# Mutating a nanobody against a plant replication protein A OB-fold protein

The target was the replication protein A 70 kDa DNA-binding subunit B/D first OB fold domain-containing protein from Microthlaspi erraticum.

Target sequence: MATISKISELTPHRNDWTIRVMVLKKWSEMVDGGGDILRFLLVDDYGGKIPAIVGPGTNLYAHFDDVMHENKWKIITGFNVEFSPPGFRFAVNEQTIILTGETDLHNGYGVFRDHYMTSRDTMMS

Starting nanobody, numbered sequentially: DVQLVESGGGLVQPGGSLRLSCAASESSFSGYSAAWYRQGPGEQRELVAVIMRRGTAVYADSVKGRFTISRDNAKNMVYLLMSNLRPEDTAVYYCNRGSDEPWGQGTQVTVSS

In silico complex, binder last:
Amino acid sequence: MATISKISELTPHRNDWTIRVMVLKKWSEMVDGGGDILRFLLVDDYGGKIPAIVGPGTNLYAHFDDVMHENKWKIITGFNVEFSPPGFRFAVNEQTIILTGETDLHNGYGVFRDHYMTSRDTMMS
Amino acid sequence: DVQLVESGGGLVQPGGSLRLSCAASESSFSGYSAAWYRQGPGEQRELVAVIMRRGTAVYADSVKGRFTISRDNAKNMVYLLMSNLRPEDTAVYYCNRGSDEPWGQGTQVTVSS
């Protein structure tokens, strides 16, 4: 049985993590060589936030672009965690999720709301 | 369209057990994730358990160790075995796959002495 982990618990030592997150931001970024990188900012029920990118692979960009949308909750497993490039004054030892062809998702509908959960619907508007 | 039909609910005493069933009418659960949700009176629908396409089962903290999600692809069924039931487990239970399919009618579970 898998346990849903907090974003704050993620480390690069494992690749069998399961998290429940909302897509806070979604954008595409052009890189040298003319390709686009699909990026996300993910948030969990505890206020943890982590960037994610779509890793290399055939049709992965199109796949994750189709299934991940802002303000939608997902349960995600089967991803890698890597340290982000050395942080500036904003993020030292920041981590990034790498979405791969092994990544599984399910609709994370039914967030516990309001008085004891860290939902940030008001931050999103 | 896929139609999902929940069954197996009922009235049970605290500490009791029930097994919920979810049947799909037009396509298999094979190749899909599947999940159980529940909605108590005046509450939002909440995720209870999910079984991923690759076999990982994930549970809400409130039901860990008491509930088990499983599937039988030969029978095209998904199950939720509920043990050590508590009054706070009282809700309408729904199954869903991880796509845009409509919600079914659900099955009522009532835990009361």
């Amino acid at each position: 049985m898998a346990t849903i982990s907090k974003i704050s618990e993620l480390t690069p030592h494992r690749n069998d993590w399961t998290i429940r997150v909302m897509v806070l931001k979604k954008w595409s970024e052009m890189v040298d060589g003319g390709g686009d990188i699909l990026r996300f900012l993910l948030v969990d029920d505890y206020g943890g936030k982590i960037p994610a990118i779509v890793g290399p692979g055939t049709n992965l960009y199109a796949h994750f672009d189709d299934v991940m949308h802002e303000n939608k909750w997902k349960i995600i497993t089967g991803f890698n965690v890597e340290f982000s490039p050395p942080g500036f004054r904003f993020a030292v030892n920041e981590q990034t999720i790498i979405l791969t062809g092994e990544t599984d998702l399910h609709n994370g509908y039914g967030v516990f709301r309001d008085h004891y959960m860290t939902s940030r619907d008001t931050m999103m508007s | 369209d896929v139609q999902l039909v929940e069954s197996g609910g009922g009235l049970v005493q605290p500490g009791g057990s029930l097994r919920l069933s979810c049947a799909a009418s037009e396509s298999s659960f094979s190749g899909y994730s599947a999940a159980w949700y529940r909605q108590g009176p005046g509450e939002q629908r909440e995720l209870v358990a999910v079984i991923m396409r690759r076999g990982t089962a994930v549970y809400a903290d409130s039901v860990k160790g008491r509930f088990t999600i499983s599937r039988d692809n030969a029978k095209n069924m998904v199950y939720l075995l509920m043990s050590n039931l508590r009054p706070e487990d009282t809700a309408v239970y729904y199954c869903n796959r991880g796509s845009d399919e409509p919600w079914g009618q659900g099955t009522q579970v009532t835990v009361s002495s």

All structures and binding effects here came from computation rather than measurement.

## Candidate 1

M to I at binder position 52 had a negative predicted effect. In CDR2, M52 had rested against target I75, T77, D104, L105 and H106. The mutant could not be placed reliably; perhaps branched isoleucine fitted that patch less readily than flexible methionine.

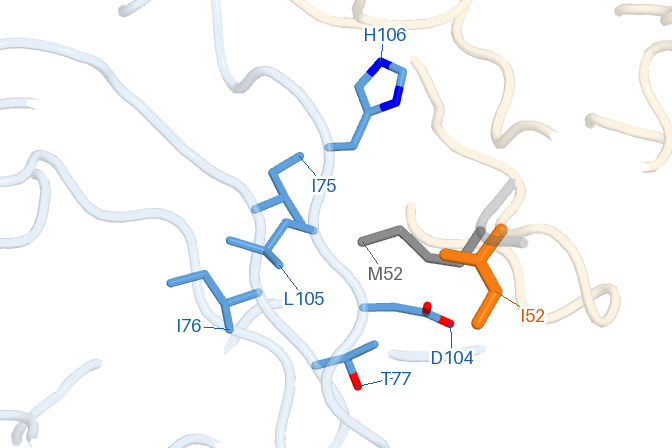
M to I at position 52, overlaid on the earlier pose near target I75 and H106, with the old side chain gray, the new orange and target residues blue. Dashes in these pictures mark polar contacts in a single prediction; some don't hold up in repeat predictions, and the text doesn't count them.

## Candidate 2

Y to S at position 59 and S to R at position 99 strengthened the modelled interaction, and both were kept. Binder S59 only grazed target M1, which Y59 had packed against, but binder A57 picked up that contact. In CDR3, R99 brushed target D66, V67 and N107. Its charge may have suited D66, though neither mutation was tested alone.

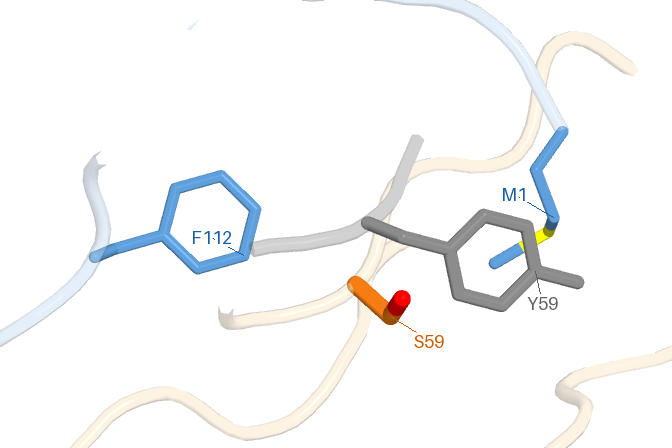
Y to S at position 59, with target M1 and F112.

## Candidate 3

With V to F at position 50 and R to I at position 97, the modelled interaction got much weaker. Binder V50 had packed against target H106, while R97 hardly reached it. No dependable pose emerged, possibly because phenylalanine crowded the histidine.

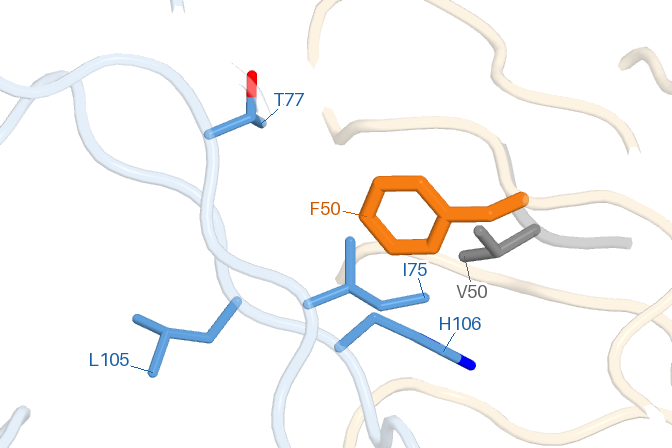
V to F at position 50, with target I75, T77, L105 and H106.

## Candidate 4

The predicted effect of M to L at position 52 plus G to W at position 98 was strongly negative. Binder M52 had covered a broad patch, and the G98 backbone had hydrogen-bonded to target H106. Leucine's shape or tryptophan's bulk could have interfered, but the pose was too uncertain to tell.

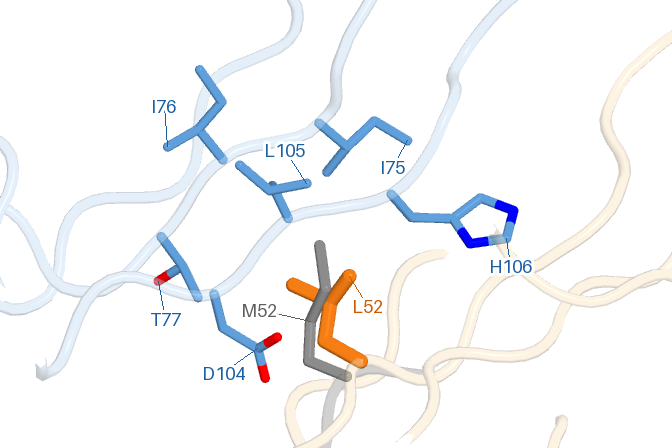
M to L at position 52, with target I75, T77 and H106.

## Candidate 5

S to K at position 33 and G to R at position 98 greatly weakened the modelled interaction. In CDR1, S33 had hydrogen-bonded to target H106 and the L105 backbone, and binder G98 also bonded to H106. Two long, positive side chains were plausibly too much here, and no credible pose remained.

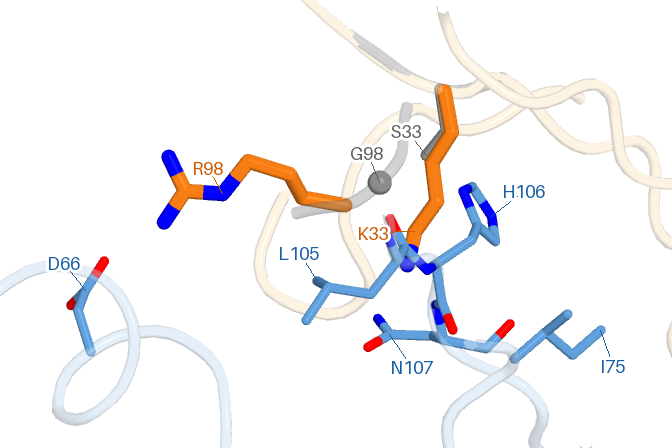
S to K at position 33 and G to R at position 98, overlaid on the earlier pose near target L105 and H106.

## Candidate 6

A to G at position 35 with M to S at position 52 had a positive predicted effect, giving the best design so far. Binder G35 lost alanine's contact with target H106, and S52 retained only D104 from methionine's patch.

The pose shifted, however. Binder Y37 traded its hydrogen bond to target H106 for packing against N107, binder N96 bonded to N107, and binder R45 paired backbones with target V111. The smaller residues may have let the nanobody settle differently.

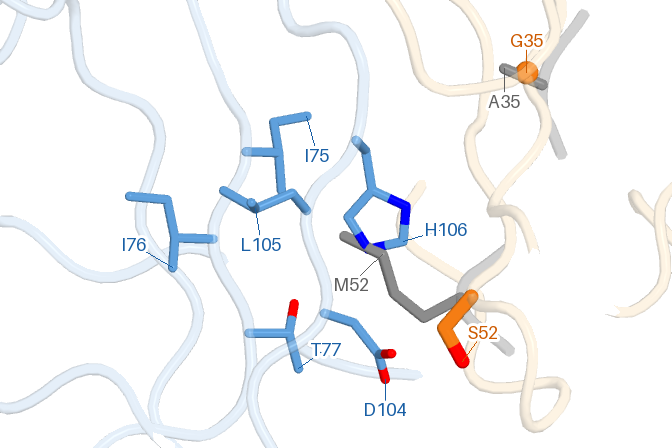
M to S at position 52 and A to G at position 35, with target D104 and H106.

## Candidate 7

S to L at position 33 and S to T at position 52 made the modelled interaction far weaker. Leucine lacked the hydroxyl that binder S33 had offered target L105 and H106, while threonine added a branch beside target D104. Either might explain why the pose became unreliable.

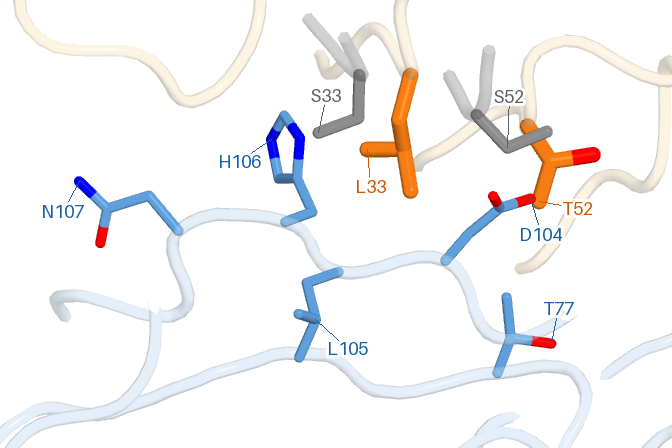
S to L at position 33 and S to T at position 52, with target D104, L105 and H106.

## Candidate 8

For S to Q at position 59 with N to S at position 96, the predicted effect was about neutral, and neither was kept. Binder S96 preserved the contacts with target N107, while Q59 loosened from target M1. In a shifted pose, gains such as binder Y32 meeting target D66 and V67 apparently offset packing lost at target Y109, I75 and D104.

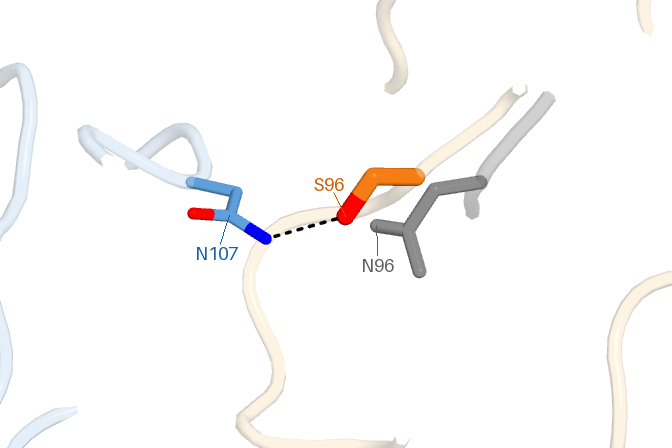
N to S at position 96, with target N107.

## Candidate 9

R to K at position 53 and R to Y at position 54 had a large negative predicted effect, leaving the placement unresolved. Both binder arginines had formed salt bridges with target D104, and R54 another with target E102. Lysine kept the charge but tyrosine did not, a likely cost beside these acids.

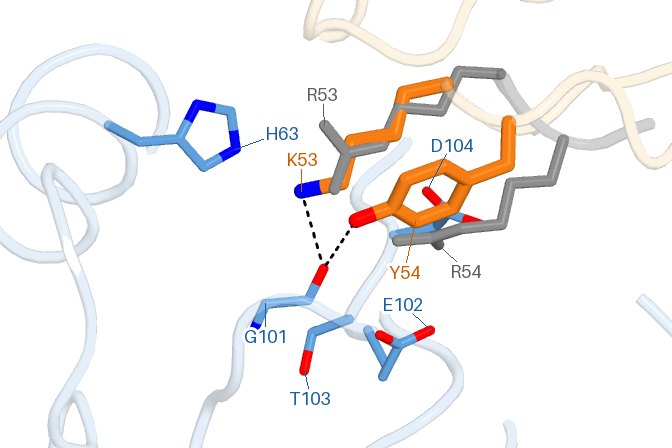
R to K at position 53 and R to Y at position 54, with target E102 and D104.

## Candidate 10

R to S at position 54, S to A at position 59 and D to Y at position 100 sharply weakened the modelled interaction. Binder S59 had touched target M1, but lost charge pairs seemed the likelier cause: binder R54 with target E102 and D104, and binder D100 with target K74. No trustworthy pose was available to check.

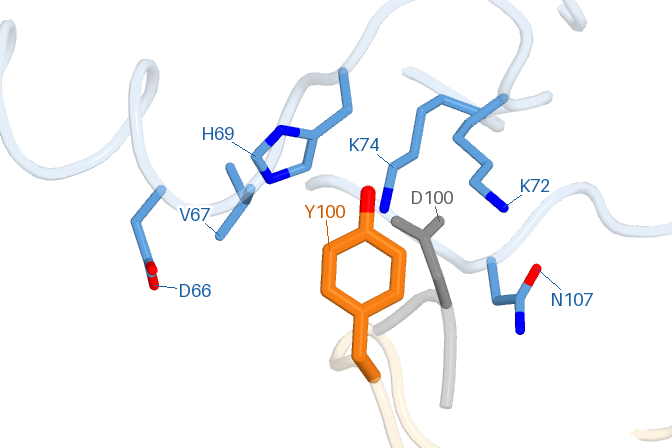
D to Y at position 100, with target K72 and K74.

## Candidate 11

After S to D at position 33 and R to K at position 54, the modelled interaction was much weaker, with no clear pose. Aspartate put a charge where serine had bonded to target L105 and H106. Lysine, though positive, may not have reproduced arginine's grip on both target E102 and D104.

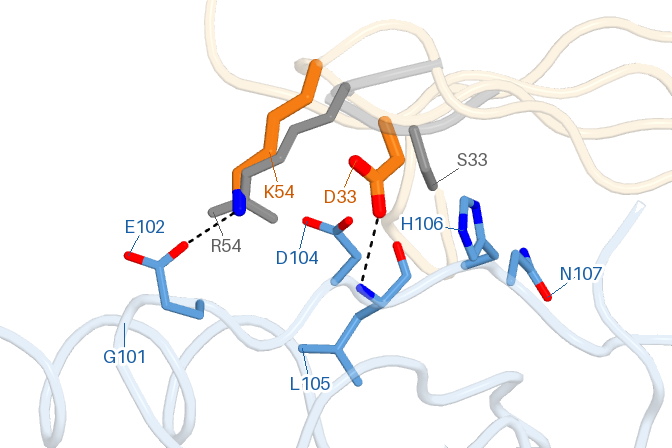
S to D at position 33 and R to K at position 54, with target E102, D104 and H106.

## Candidate 12

R to L at position 53, R to N at position 99 and D to S at position 100 gave a strongly negative predicted effect. The old residues had formed salt bridges with target D104, D66 and K74, respectively. With all those charges removed and the pose uncertain, no single loss could be blamed.

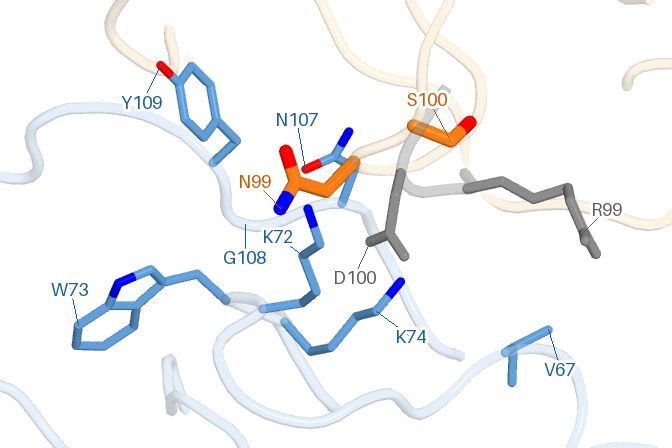
R to N at position 99 and D to S at position 100, overlaid on the earlier pose near target K72, K74 and N107.

## Candidate 13

Pairing R to Y at position 54 with D to P at position 100 left the modelled interaction far weaker and its geometry undetermined. Neither newcomer could replace the salt bridges to target E102, D104 and K74, and proline may also have constrained CDR3.

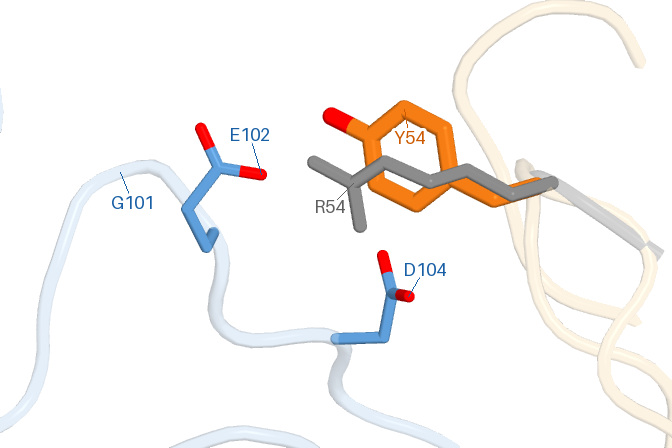
R to Y at position 54, overlaid on the earlier pose near target G101, E102 and D104.

## Candidate 14

S to M at position 52, A to L at position 57 and G to L at position 98 strengthened the modelled interaction, and all were carried forward. Binder M52 regained its broad patch. L57 added packing against target M1, and binder L98 settled against target V67, L105 and H106.

Binder G35 and Y37 also gained hydrogen bonds to H106, while Y37 and N96 gave up contacts with target N107. Fuller hydrophobic packing probably outweighed those losses.

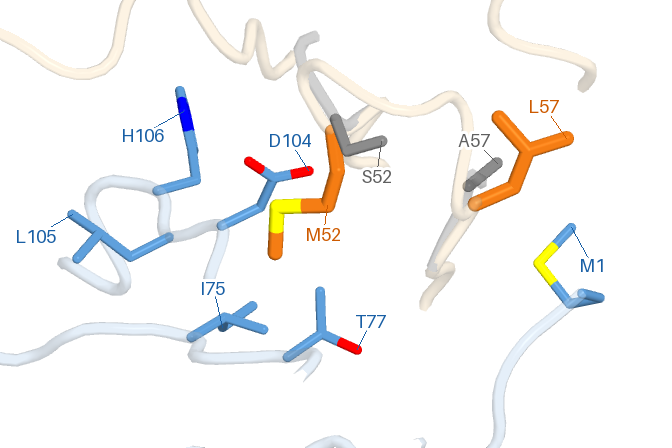
S to M at position 52 and A to L at position 57, with target M1, I75 and H106.

## Candidate 15

The predicted effect of A to S at position 34, G to A at position 35 and L to G at position 98 was negative. Binder position 34 still only skimmed target H106, and A35 packed against it in place of glycine's backbone bond. Losing leucine's packing against target V67 and L105 was a plausible cause.

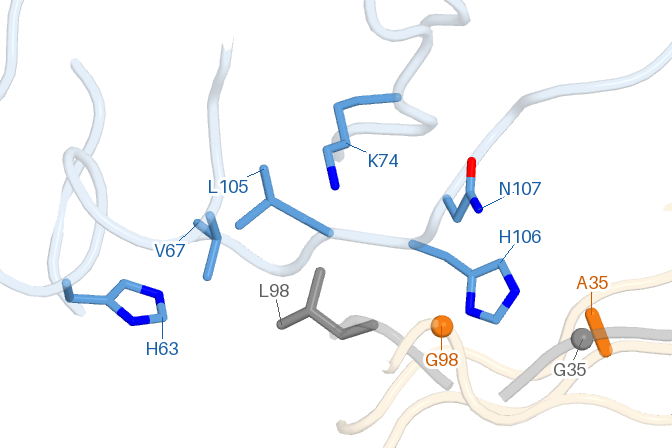
L to G at position 98 and G to A at position 35, with target V67, L105 and H106.

## Candidate 16

R to L at position 53, alone, had a positive predicted effect and was kept. Leucine gave up the salt bridge to target D104 and the bond to the G101 backbone. Elsewhere, binder T56 met target T77 and binder N96 bonded to target H106, while binder W103 left target Y109. The local contacts did not explain the gain, but it suggested that candidate 12 had suffered from its CDR3 mutations.

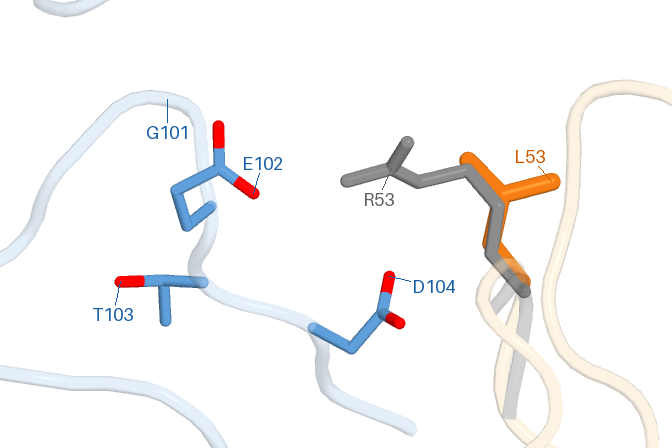
R to L at position 53, with target G101 and D104.

## Candidate 17

S to P at position 33, M to V at position 52 and L to I at position 98 made the modelled interaction much weaker, without a convincing pose. All the old residues had contacted target L105 and H106. Proline removed a hydroxyl, and the beta-branched replacements may have fitted poorly.

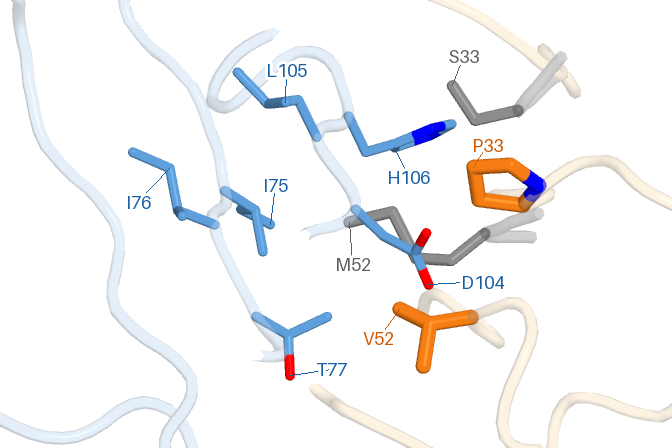
M to V at position 52 and S to P at position 33, with target I75, L105 and H106.

## Candidate 18

With L to T at position 57 and S to Y at position 59, the modelled interaction got stronger, and both were kept. Binder T57 held the backbone bond to target A2 but lost M1, which binder Y59 contacted as serine had. A new salt bridge between binder E46 and target R113 may have contributed.

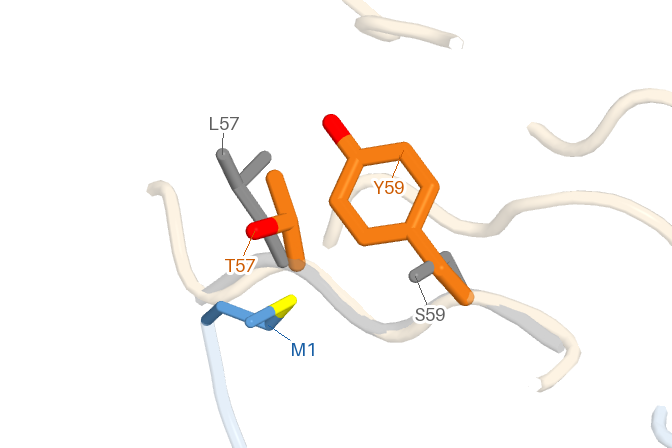
L to T at position 57 and S to Y at position 59, with target M1.

## What the predictions favored

Candidate 18 was the best overall, with a far stronger modelled interaction than the start. Its net changes were G35, L53, T57, L98 and R99.

Final sequence: DVQLVESGGGLVQPGGSLRLSCAASESSFSGYSAGWYRQGPGEQRELVAVIMLRGTTVYADSVKGRFTISRDNAKNMVYLLMSNLRPEDTAVYYCNRLRDEPWGQGTQVTVSS

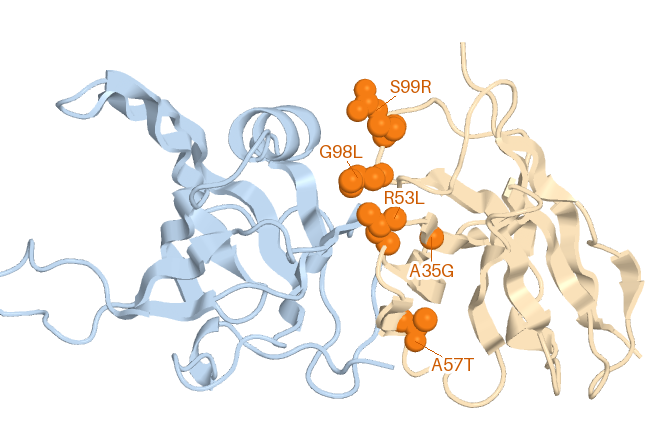
The final complex, with the target pale blue, the binder pale orange and side chains that differ from the start as orange spheres.

The predictions favored a close fit around target L105 and H106: a small hydrogen-bonding serine at binder position 33, compact G35 and V50, and hydrophobic M52 and L98. Serine also served at position 52, alongside G35 in a shifted pose.

They also favored binder R54 facing target E102 and D104, and binder R99 facing target D66, whereas position 53 did better with leucine. Backbone bonds from binder R45, L47, T57 and D61 held the target's terminal loops, supported by nonpolar packing from binder L47, V58 and Y59.

The predictions disfavored isoleucine at position 52. They also went against candidates that replaced binder S33, R54 or D100, put valine, threonine or leucine at 52, or placed large aromatics at 50 or 98, although those mutations were only tried in combinations.